The target is a helix-turn-helix transcriptional regulator from Lactobacillaceae, possibly a single domain of it. The site runs mainly from target R5 to E33, across helices and loops, and mixes charged and polar side chains with a nonpolar patch at L16, V20 and A26.

Target sequence: MKRLRELRLENAETQLDLSVELDFDAQEISRYERGVVSPSLKRLIMIADYFDVSIDYLVGRSDER

The binder is an antibody Fv, numbered sequentially along each chain. All structures and binding outcomes here are computed, not measured.

Starting design: VH: EVQLVESGGGLVKPGGSLRLSCAASGYTSEEDLIHWVRQAPGKGLEWIGYINDESHRTHYNEKFKTRFTISVDKAKNSAYLQMNSLRAEDTAVYYCTRTEDDAIELLYWGQGTLVTVSS VL: DIQMTQSPSSLSASVGDRVTITCRASEDTNENVAWYQQKPGKVPKLLIYDASTLQTGVPSRFSGTGSGTDYTLTISSLQPEDVATYFCQQWSKKQLTFGQGTKLEIK

A model of the two together, with the target as the first chain:
């Protein structure tokens, strides 16, 4: 997920930092960003809410946040 | 290529306070975490916590979060460990360490500074 | 609380021996495991990260394996300069935990 990396870097967060904030396993953010694993719908909602963006923006379906 | 130097260690009485410093030189990225780790003489390693040096977000080992505070001064490229209500069991060499990129492993280590808590 | 238990606590071996050190976590660490070497009077040095990836500059006689709760550091042919205490480290449930260490000596 290219936009996950962009949003994380806007917040000056490391992948570990974000994992702590979202209560995810340390490697999961890395796997989502690289596209190896897709987040569940529940996790997409959590991530979108954390960054205050739409799910469509987060997954690349829209340029509107 | 990061170099880390700890300072501020010394002898302190139980109940006292001490602030340790960690000066960094060389290139650092905005995404690095700075950790503090301690080692009692002849014992193993114990993680204290970390700080993100850009956002100032912190995260602690639950054992220490009421007595120890990590902070940074980005302008001086330095991190600090404030230790309060010190006890004899806090006697240790204190290391600052840094990750590289988004890693969890502790790649760069300073030489450590000794804190001795004794009457 | 996540516990890391290293085995053995100490070990004595001869030059050329194959040495194996294990770490057992109380819960699955999802391979977020690193290994460190601390030579006498020196600071810790990273050897292995992500359970099995060799850090740059570390001799190829060091290797790491494992998954789930069980992880192993192996020295394929022990050298005199490998006298050190070895620590495993894991990250799980927002905590970084070290094993208690394994002191390696040469016979």
């Amino acid at each position: 997920m290219k936009r996950l990396r962009e949003l994380r870097l806007e917040n000056a967060e490391t992948q570990l930092d974000l994992s702590v904030e979202l209560d995810f396993d340390a490697q999961e953010i890395s796997r989502y960003e690289r596209g190896v694993v897709s987040p569940s719908l529940k996790r997409l909602i959590m991530i979108a809410d954390y960054f205050d963006v739409s799910i469509d923006y987060l997954v690349g379906r829209s340029d509107e946040r | 290529e990061v170099q880390l130097v700890e300072s501020g260690g010394g002898l302190v009485k139980p109940g006292g306070s001490l602030r340790l410093s960690c000066a960094a030189s060389g290139y650092t990225s905005e995404e690095d975490l700075i950790h503090w780790v301690r080692q009692a003489p002849g014992k193993g390693l114990e993680w204290i916590g970390y700080i993100n040096d850009e956002s100032h977000r912190t995260h602690y080992n639950e054992k220490f979060k009421t007595r120890f505070t990590i902070s940074v001064d980005k302008a001086k490229n330095s991190a600090y460990l404030q230790m309060n209500s010190l006890r004899a069991e806090d006697t240790a060499v204190y290391y600052c360490t840094r990750t590289e990129d988004d890693a969890i492993e502790l790649l760069y280590w300073g030489q450590g500074t000794l804190v001795t808590v004794s009457s | 609380d996540i516990q890391m238990t290293q085995s053995p606590s100490s070990l004595s071996a001869s030059v050329g021996d194959r040495v194996t050190i294990t770490c057992r976590a109380s819960e699955d660490t999802n391979e977020n495991v690193a290994w460190y070497q601390q030579k006498p009077g020196k600071v810790p040095k990273l050897l292995i990260y992500d359970a099995s990836t060799l850090q740059t500059g570390v001799p190829s006689r060091f290797s790491g394996t494992g998954s789930g709760t069980d992880y192993t550091l192996t020295i394929s042919s022990l050298q005199p300069e490998d006298v050190a205490t070895y620590f495993c480290q894991q990250w799980s449930k927002k905590q970084l935990t070290f094993g208690q260490g394994t002191k390696l000596e040469i016979k």

## Round 1: heavy-chain 55

The first swap is heavy-chain S55R, in CDR-H2. The starting design has no reliable pose, so the serine has no known partner. Predicted binding is weaker. The variant cannot be placed reliably either, leaving no contacts to explain why.

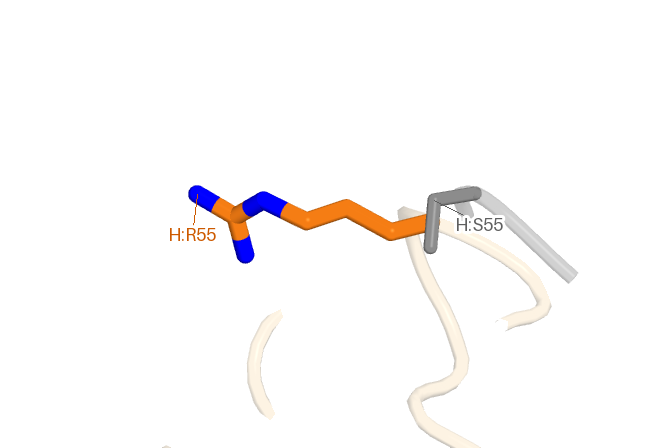
Heavy-chain S55R, with no target residue near enough to draw; close-ups show old side chains in gray, new ones in orange and target residues in blue. Dashes in these pictures mark polar contacts in a single prediction; the text follows the consensus of the predictions, so the two can differ.

## Round 2: heavy-chain 50, 55 and 57

Heavy-chain Y50R, S55G and R57E alter CDR-H2 residues whose partners are likewise unknown. The set is predicted to be damaging. The pose remains uncertain, and the starting design stays.

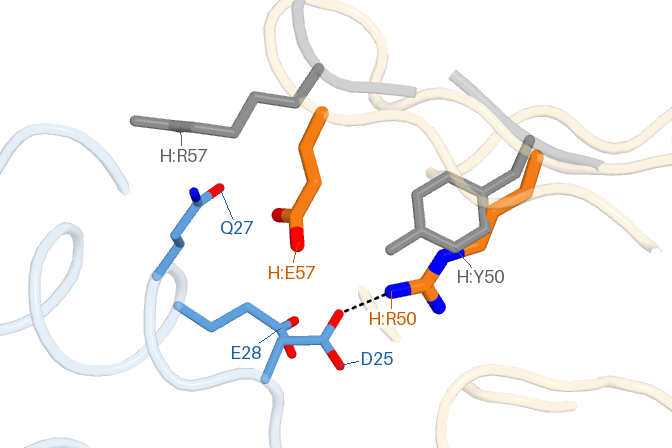
Heavy-chain R57E and Y50R near target D25, Q27 and E28, with the old binder laid onto the new pose.

## Round 3: heavy-chain 33 and 55, light-chain 92

Heavy-chain L33N and S55R join light-chain S92Y, again with no established contacts to lose. Predicted binding is much stronger, and this becomes the working design.

A credible pose appears. Heavy-chain N33 hydrogen-bonds to target T14, as leucine's side chain cannot. Heavy-chain R55 bonds to the backbone of target N11 and lies against A12 and E13, while light-chain Y92 has no stable partner. S55R did not help alone, so the gain presumably needs at least one of the other swaps.

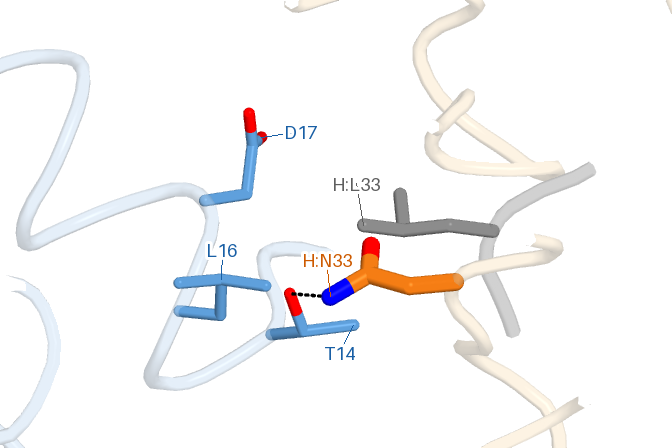
Heavy-chain L33N beside target T14, L16 and D17.

## Round 4: light-chain 91

Light-chain W91T replaces a CDR-L3 tryptophan resting on target L16 and A26. The swap is predicted to be advantageous and is kept.

The threonine hydrogen-bonds to target Q27. Nearby, light-chain Y92 forms a backbone-to-backbone bond with target A26, and light-chain K93 makes a salt bridge with target D25. Some contacts with target D17, V20 and R31 go, but removing the bulky ring probably lets the loop settle against the target.

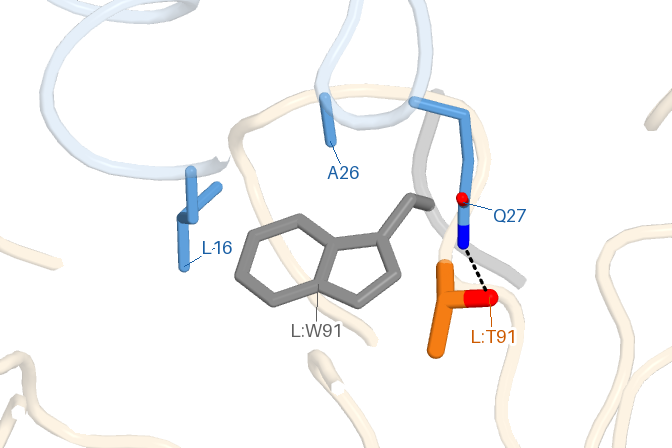
Light-chain W91T with target L16, A26 and Q27.

## Round 5: heavy-chain 55, light-chain 92

Heavy-chain R55Y replaces the arginine bonded to target N11's backbone, and light-chain Y92F the tyrosine whose backbone meets target A26. Predicted binding is much weaker, so neither is kept.

Light-chain F92 retains the backbone bond. Heavy-chain Y55 lies along target A12 to T14 but misses N11, and heavy-chain N52 loses its bonds to target A12 and D17. This disruption of CDR-H2 may outweigh new salt bridges from heavy-chain E31 to target R5 and R8.

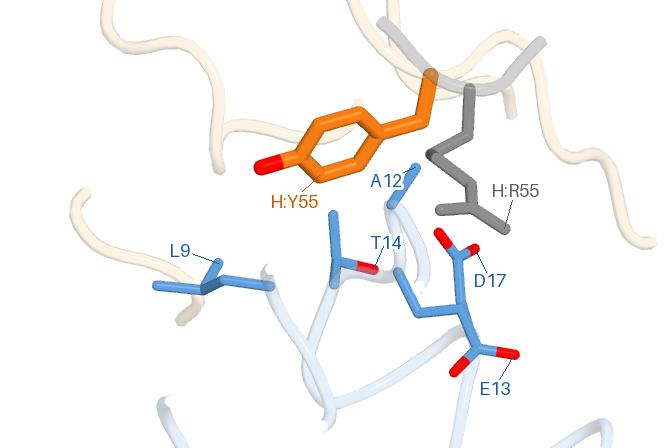
Heavy-chain R55Y near target A12, E13 and T14, with the old binder laid onto the new pose.

## Round 6: heavy-chain 33, light-chain 92

Heavy-chain N33Y removes the asparagine bonded to target T14, while light-chain Y92S changes the residue backbone-bonded to target A26. The pair is predicted to be severely damaging and is dropped. No dependable pose remains, so contacts cannot show which swap is responsible.

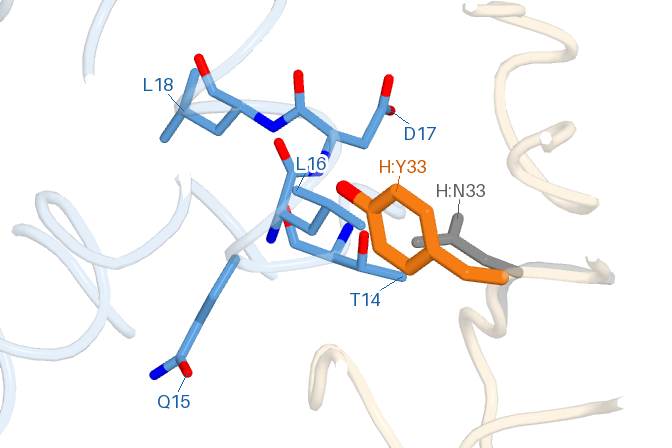
Heavy-chain N33Y near target T14, L16 and D17, with the variant laid onto the earlier design's pose.

## Round 7: heavy-chain 59 and 102, light-chain 91

The swaps are heavy-chain H59F and D102Q, with light-chain T91H. The old residues respectively touch target V20, form salt bridges with R5 and R8, and hydrogen-bond to Q27. Predicted binding becomes much weaker, and the working design stands.

Heavy-chain F59 still touches target V20, but neutral heavy-chain Q102 cannot make salt bridges. Light-chain H91 gives up target Q27 to sit on L16 and A26, as tryptophan did. Either loss could contribute.

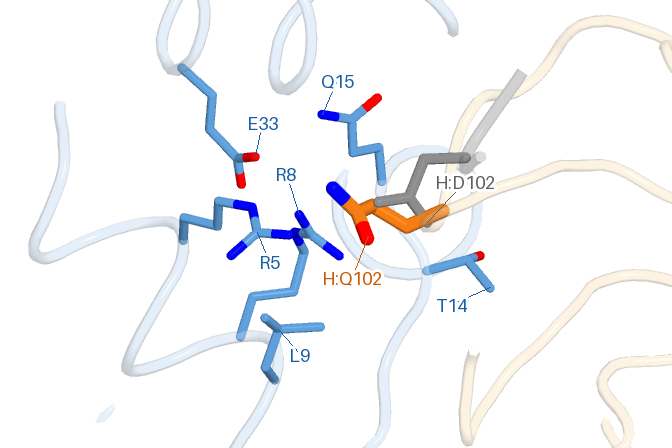
Heavy-chain D102Q with target R5, R8, T14 and Q15.

## Round 8: heavy-chain 32 and 104

Heavy-chain D32E lengthens a residue grazing target T14, and heavy-chain I104Y enlarges one nestled against target L16, A26 and Q27. Together they are predicted to be highly damaging and are discarded.

The glutamate still only grazes T14. The tyrosine additionally reaches target Q15 and S30 and bonds to A26's backbone. Crowding is possible, but these contacts do not explain the decline: touching more of the target need not mean fitting it better.

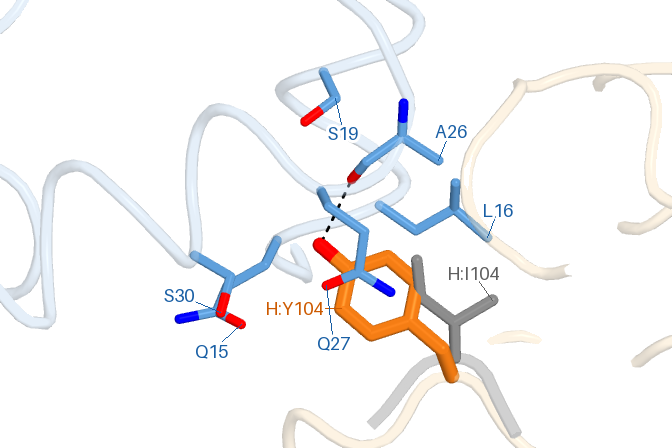
Heavy-chain I104Y among target Q15, L16, A26, Q27 and S30.

## Round 9: heavy-chain 55 and 59

Heavy-chain R55N shortens the side chain spanning target N11 to E13, and heavy-chain H59M replaces the histidine on target V20. With both, predicted binding is weaker, and they are set aside.

Methionine keeps the V20 contact, while asparagine bonds to target D17 and A12's backbone instead of N11. Arginine's reach and positive charge may suit this acidic region better, though the swaps are not tested separately.

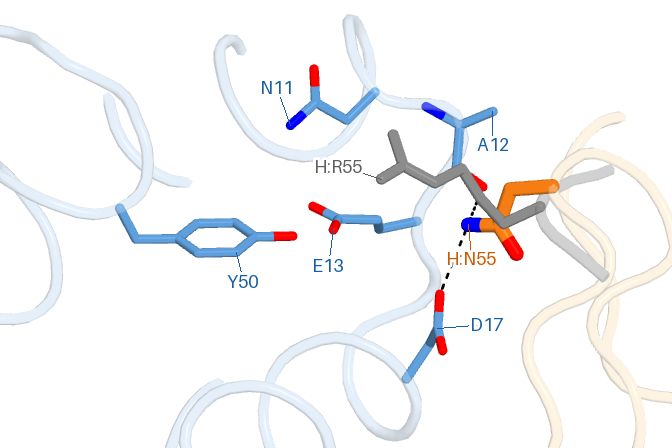
Heavy-chain R55N near target N11, A12, E13 and D17.

## Round 10: heavy-chain 99, light-chain 94

Heavy-chain T99N changes a residue with no lasting target contact. Light-chain K94T replaces a lysine that touches target V20 and forms a salt bridge with D23. Predicted binding is stronger, and both enter the working design.

Heavy-chain N99 also lacks a stable partner. Light-chain T94 loses the bridge but fits against target V20 and A26, and light-chain N32 gains a bond to target Q27. Compact packing may be worth more than that bridge, although heavy-chain N99 could help indirectly.

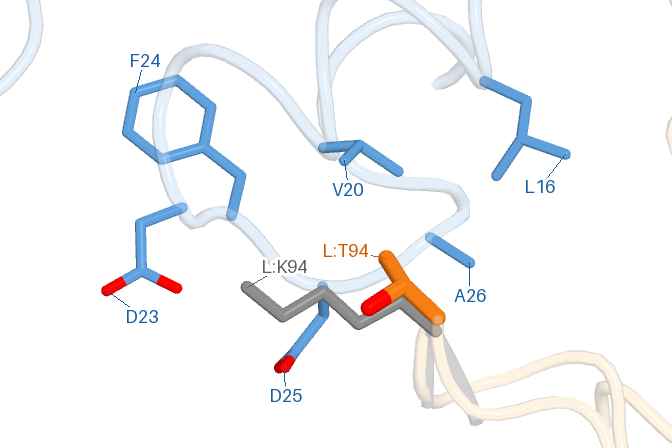
Light-chain K94T beside target V20, D23 and A26.

## Round 11: heavy-chain 52

Heavy-chain N52V replaces an amide hydrogen-bonded to target D17 and the backbone of A12. The swap is predicted to be damaging and is not adopted.

Valine still touches D17, but its side chain cannot hydrogen-bond. New polar contacts from heavy-chain Y50 and R55 apparently fail to compensate.

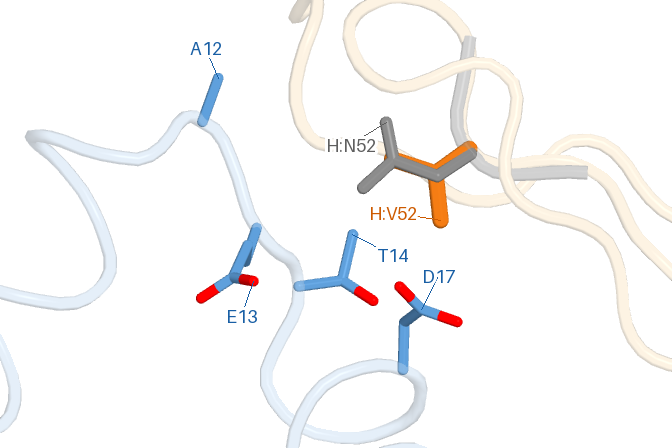
Heavy-chain N52V with target A12 and D17.

## Round 12: heavy-chain 105, light-chain 93

Heavy-chain E105A trims a glutamate brushing target Q27, and light-chain K93S removes the lysine paired with target D25. Predicted binding is far weaker; the working design is unchanged.

The alanine has no stable contact, and the serine only skims target A26. Besides the D25 bridge, heavy-chain D102's bridges to target R5 and R8 disappear. Losing charge pairs in both regions plausibly explains the large drop.

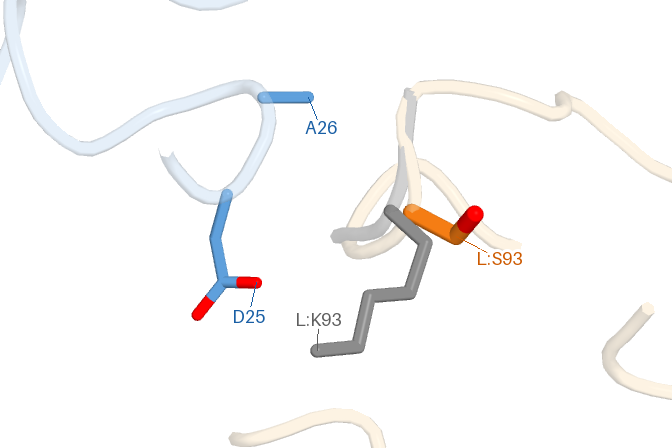
Light-chain K93S beside target D25 and A26.

## Round 13: heavy-chain 32, 50 and 52

Heavy-chain D32S, Y50F and N52S come together. The aspartate grazes target T14, the tyrosine covers L16 and V20, and the asparagine bonds to A12 and D17. The combination is predicted to be damaging and is left behind.

Heavy-chain S32 still grazes the target, and F50 preserves the packing. Heavy-chain S52 bonds to target D17 but not A12. Heavy-chain D102 again loses its bridges, though its neighbour D101 picks up target R8. These polar losses are the likelier cause.

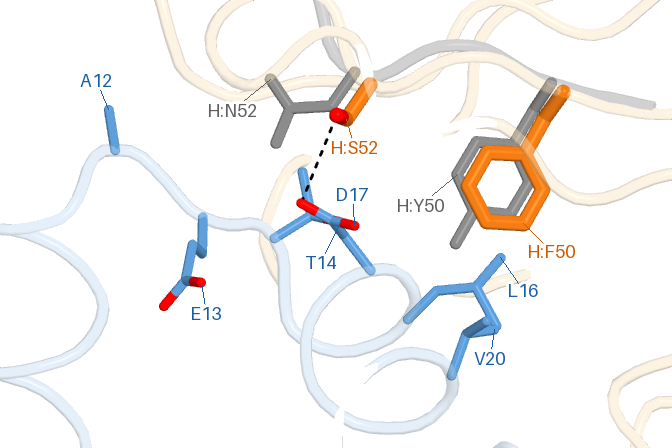
Heavy-chain Y50F and N52S near target A12, L16, D17 and V20.

## Round 14: light-chain 92

Light-chain Y92F now comes alone. The tyrosine rests on target D25, hydrogen-bonds to it, and shares a backbone bond with A26. The swap is predicted to be tolerated, with about the same binding, and the working design keeps tyrosine.

Phenylalanine loses only the hydrogen bond to D25, so the hydroxyl seems dispensable. This points to heavy-chain R55Y as the main problem in round 5, albeit in a different background.

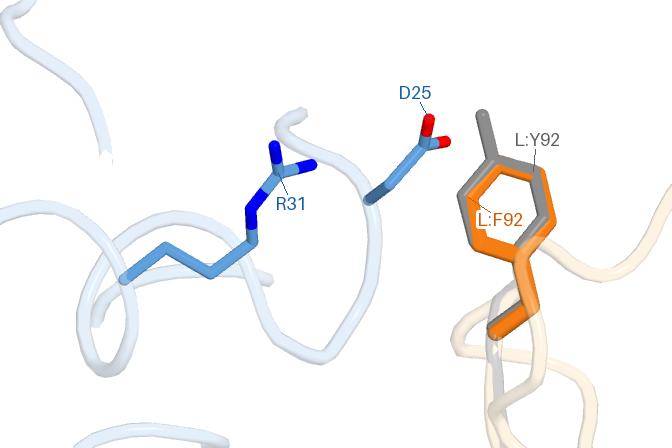
Light-chain Y92F with target D25 and R31.

## Round 15: light-chain 32

Light-chain N32D puts a charge on a CDR-L1 residue that hydrogen-bonds to target Q27 and R31. Predicted binding is stronger, and the swap is carried forward.

The aspartate stays against Q27 and forms a salt bridge with R31, which also gains a backbone-mediated bond from light-chain N30. Matching the arginine's charge with almost no change in shape probably accounts for the gain.

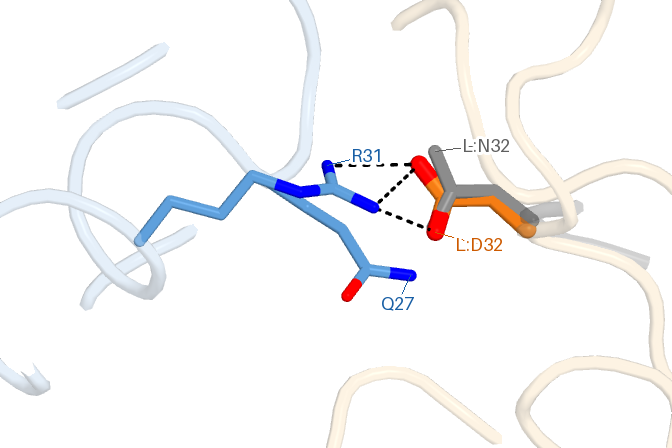
Light-chain N32D beside target Q27 and R31.

## Round 16: heavy-chain 31

Heavy-chain E31Y replaces a glutamate lying against target L9 and E13. Predicted binding is essentially unchanged, so glutamate stays.

The tyrosine covers target A12 to T14 and bonds to E13's backbone, while heavy-chain R55 stops packing against E13. The gains and losses may simply cancel.

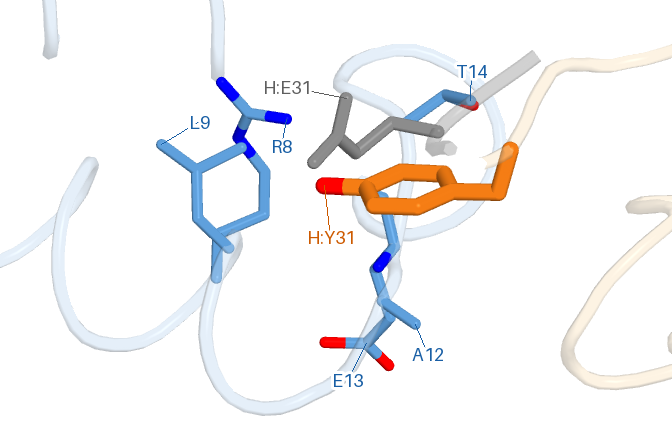
Heavy-chain E31Y near target L9, A12, E13 and T14.

## Round 17: heavy-chain 50

Heavy-chain Y50S removes the ring covering target L16, D17 and V20. This is predicted to be damaging, and tyrosine is retained.

Serine scarcely reaches L16, and heavy-chain R57 loses its salt bridge to target D17. The ring probably both fills the nonpolar patch and helps position nearby side chains.

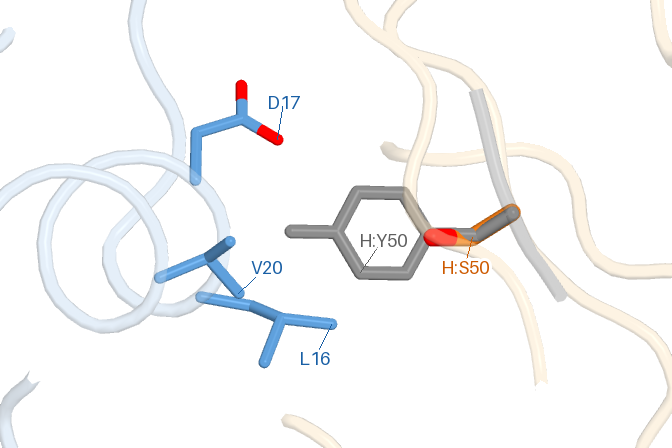
Heavy-chain Y50S with target L16, D17 and V20.

## Round 18: heavy-chain 32 and 33

Heavy-chain D32N alters the aspartate grazing target T14, and heavy-chain N33Y replaces the asparagine bonded to it. Predicted binding is weaker, and neither is kept.

Heavy-chain N32 has no stable contact, while heavy-chain Y33 leans on target T14 and L16 without the hydrogen bond. As in round 6, a small polar residue may suit position 33 better, though N33Y is never tested alone.

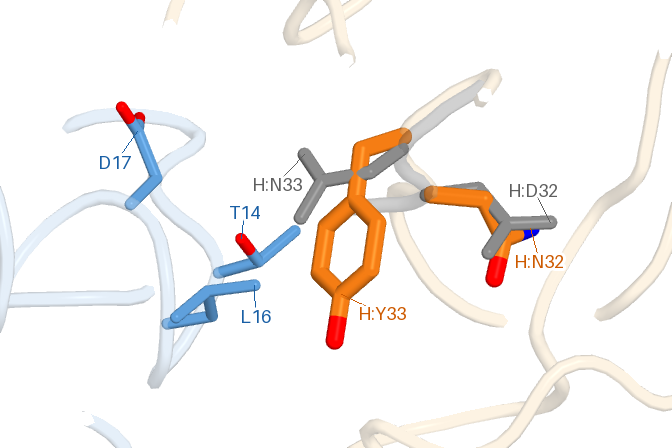
Heavy-chain N33Y and D32N near target T14, L16 and D17.

## What the target wants

The best design is that of round 15, with a confidently modelled interface and much stronger predicted binding than the start. It carries heavy-chain L33N, S55R and T99N, and light-chain N32D, W91T, S92Y and K94T.

Final design: VH: EVQLVESGGGLVKPGGSLRLSCAASGYTSEEDNIHWVRQAPGKGLEWIGYINDERHRTHYNEKFKTRFTISVDKAKNSAYLQMNSLRAEDTAVYYCTRNEDDAIELLYWGQGTLVTVSS VL: DIQMTQSPSSLSASVGDRVTITCRASEDTNEDVAWYQQKPGKVPKLLIYDASTLQTGVPSRFSGTGSGTDYTLTISSLQPEDVATYFCQQTYKTQLTFGQGTKLEIK

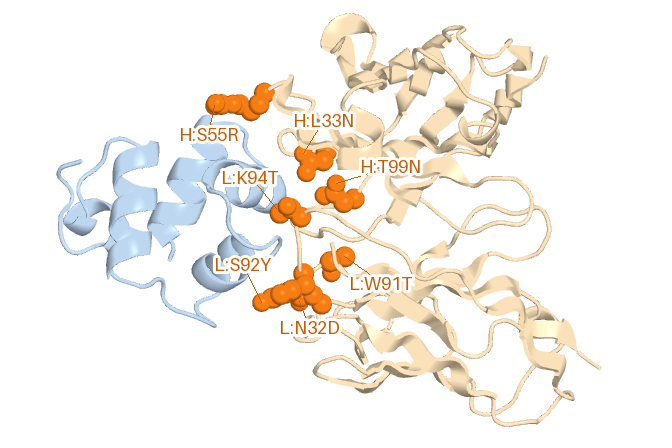
The final complex, with the target pale blue, the binder pale orange and side chains that differ from the start as orange spheres.

The predictions favor matched charges: heavy-chain D102 for target R5 and R8, light-chain D32 for target R31, light-chain K93 for target D25, and heavy-chain R57 for target E13, D17 and E21. Along target N11 to D17, they favor hydrogen bonding from heavy-chain N33, N52 and the long R55.

Around target L16, V20, A26 and Q27, they favor a ring at heavy-chain 50, isoleucine at heavy-chain 104 and compact threonines at light-chain 91 and 94. Light-chain 92 accepts either tyrosine or phenylalanine, and heavy-chain 31 either glutamate or tyrosine.

They argue against bulky rings at light-chain 91, valine at heavy-chain 52 and shrinking heavy-chain 50. Less certainly, because those swaps come in combinations, they discourage tyrosine at heavy-chain 33, 55 or 104 and removing the charge at heavy-chain 102 or light-chain 93.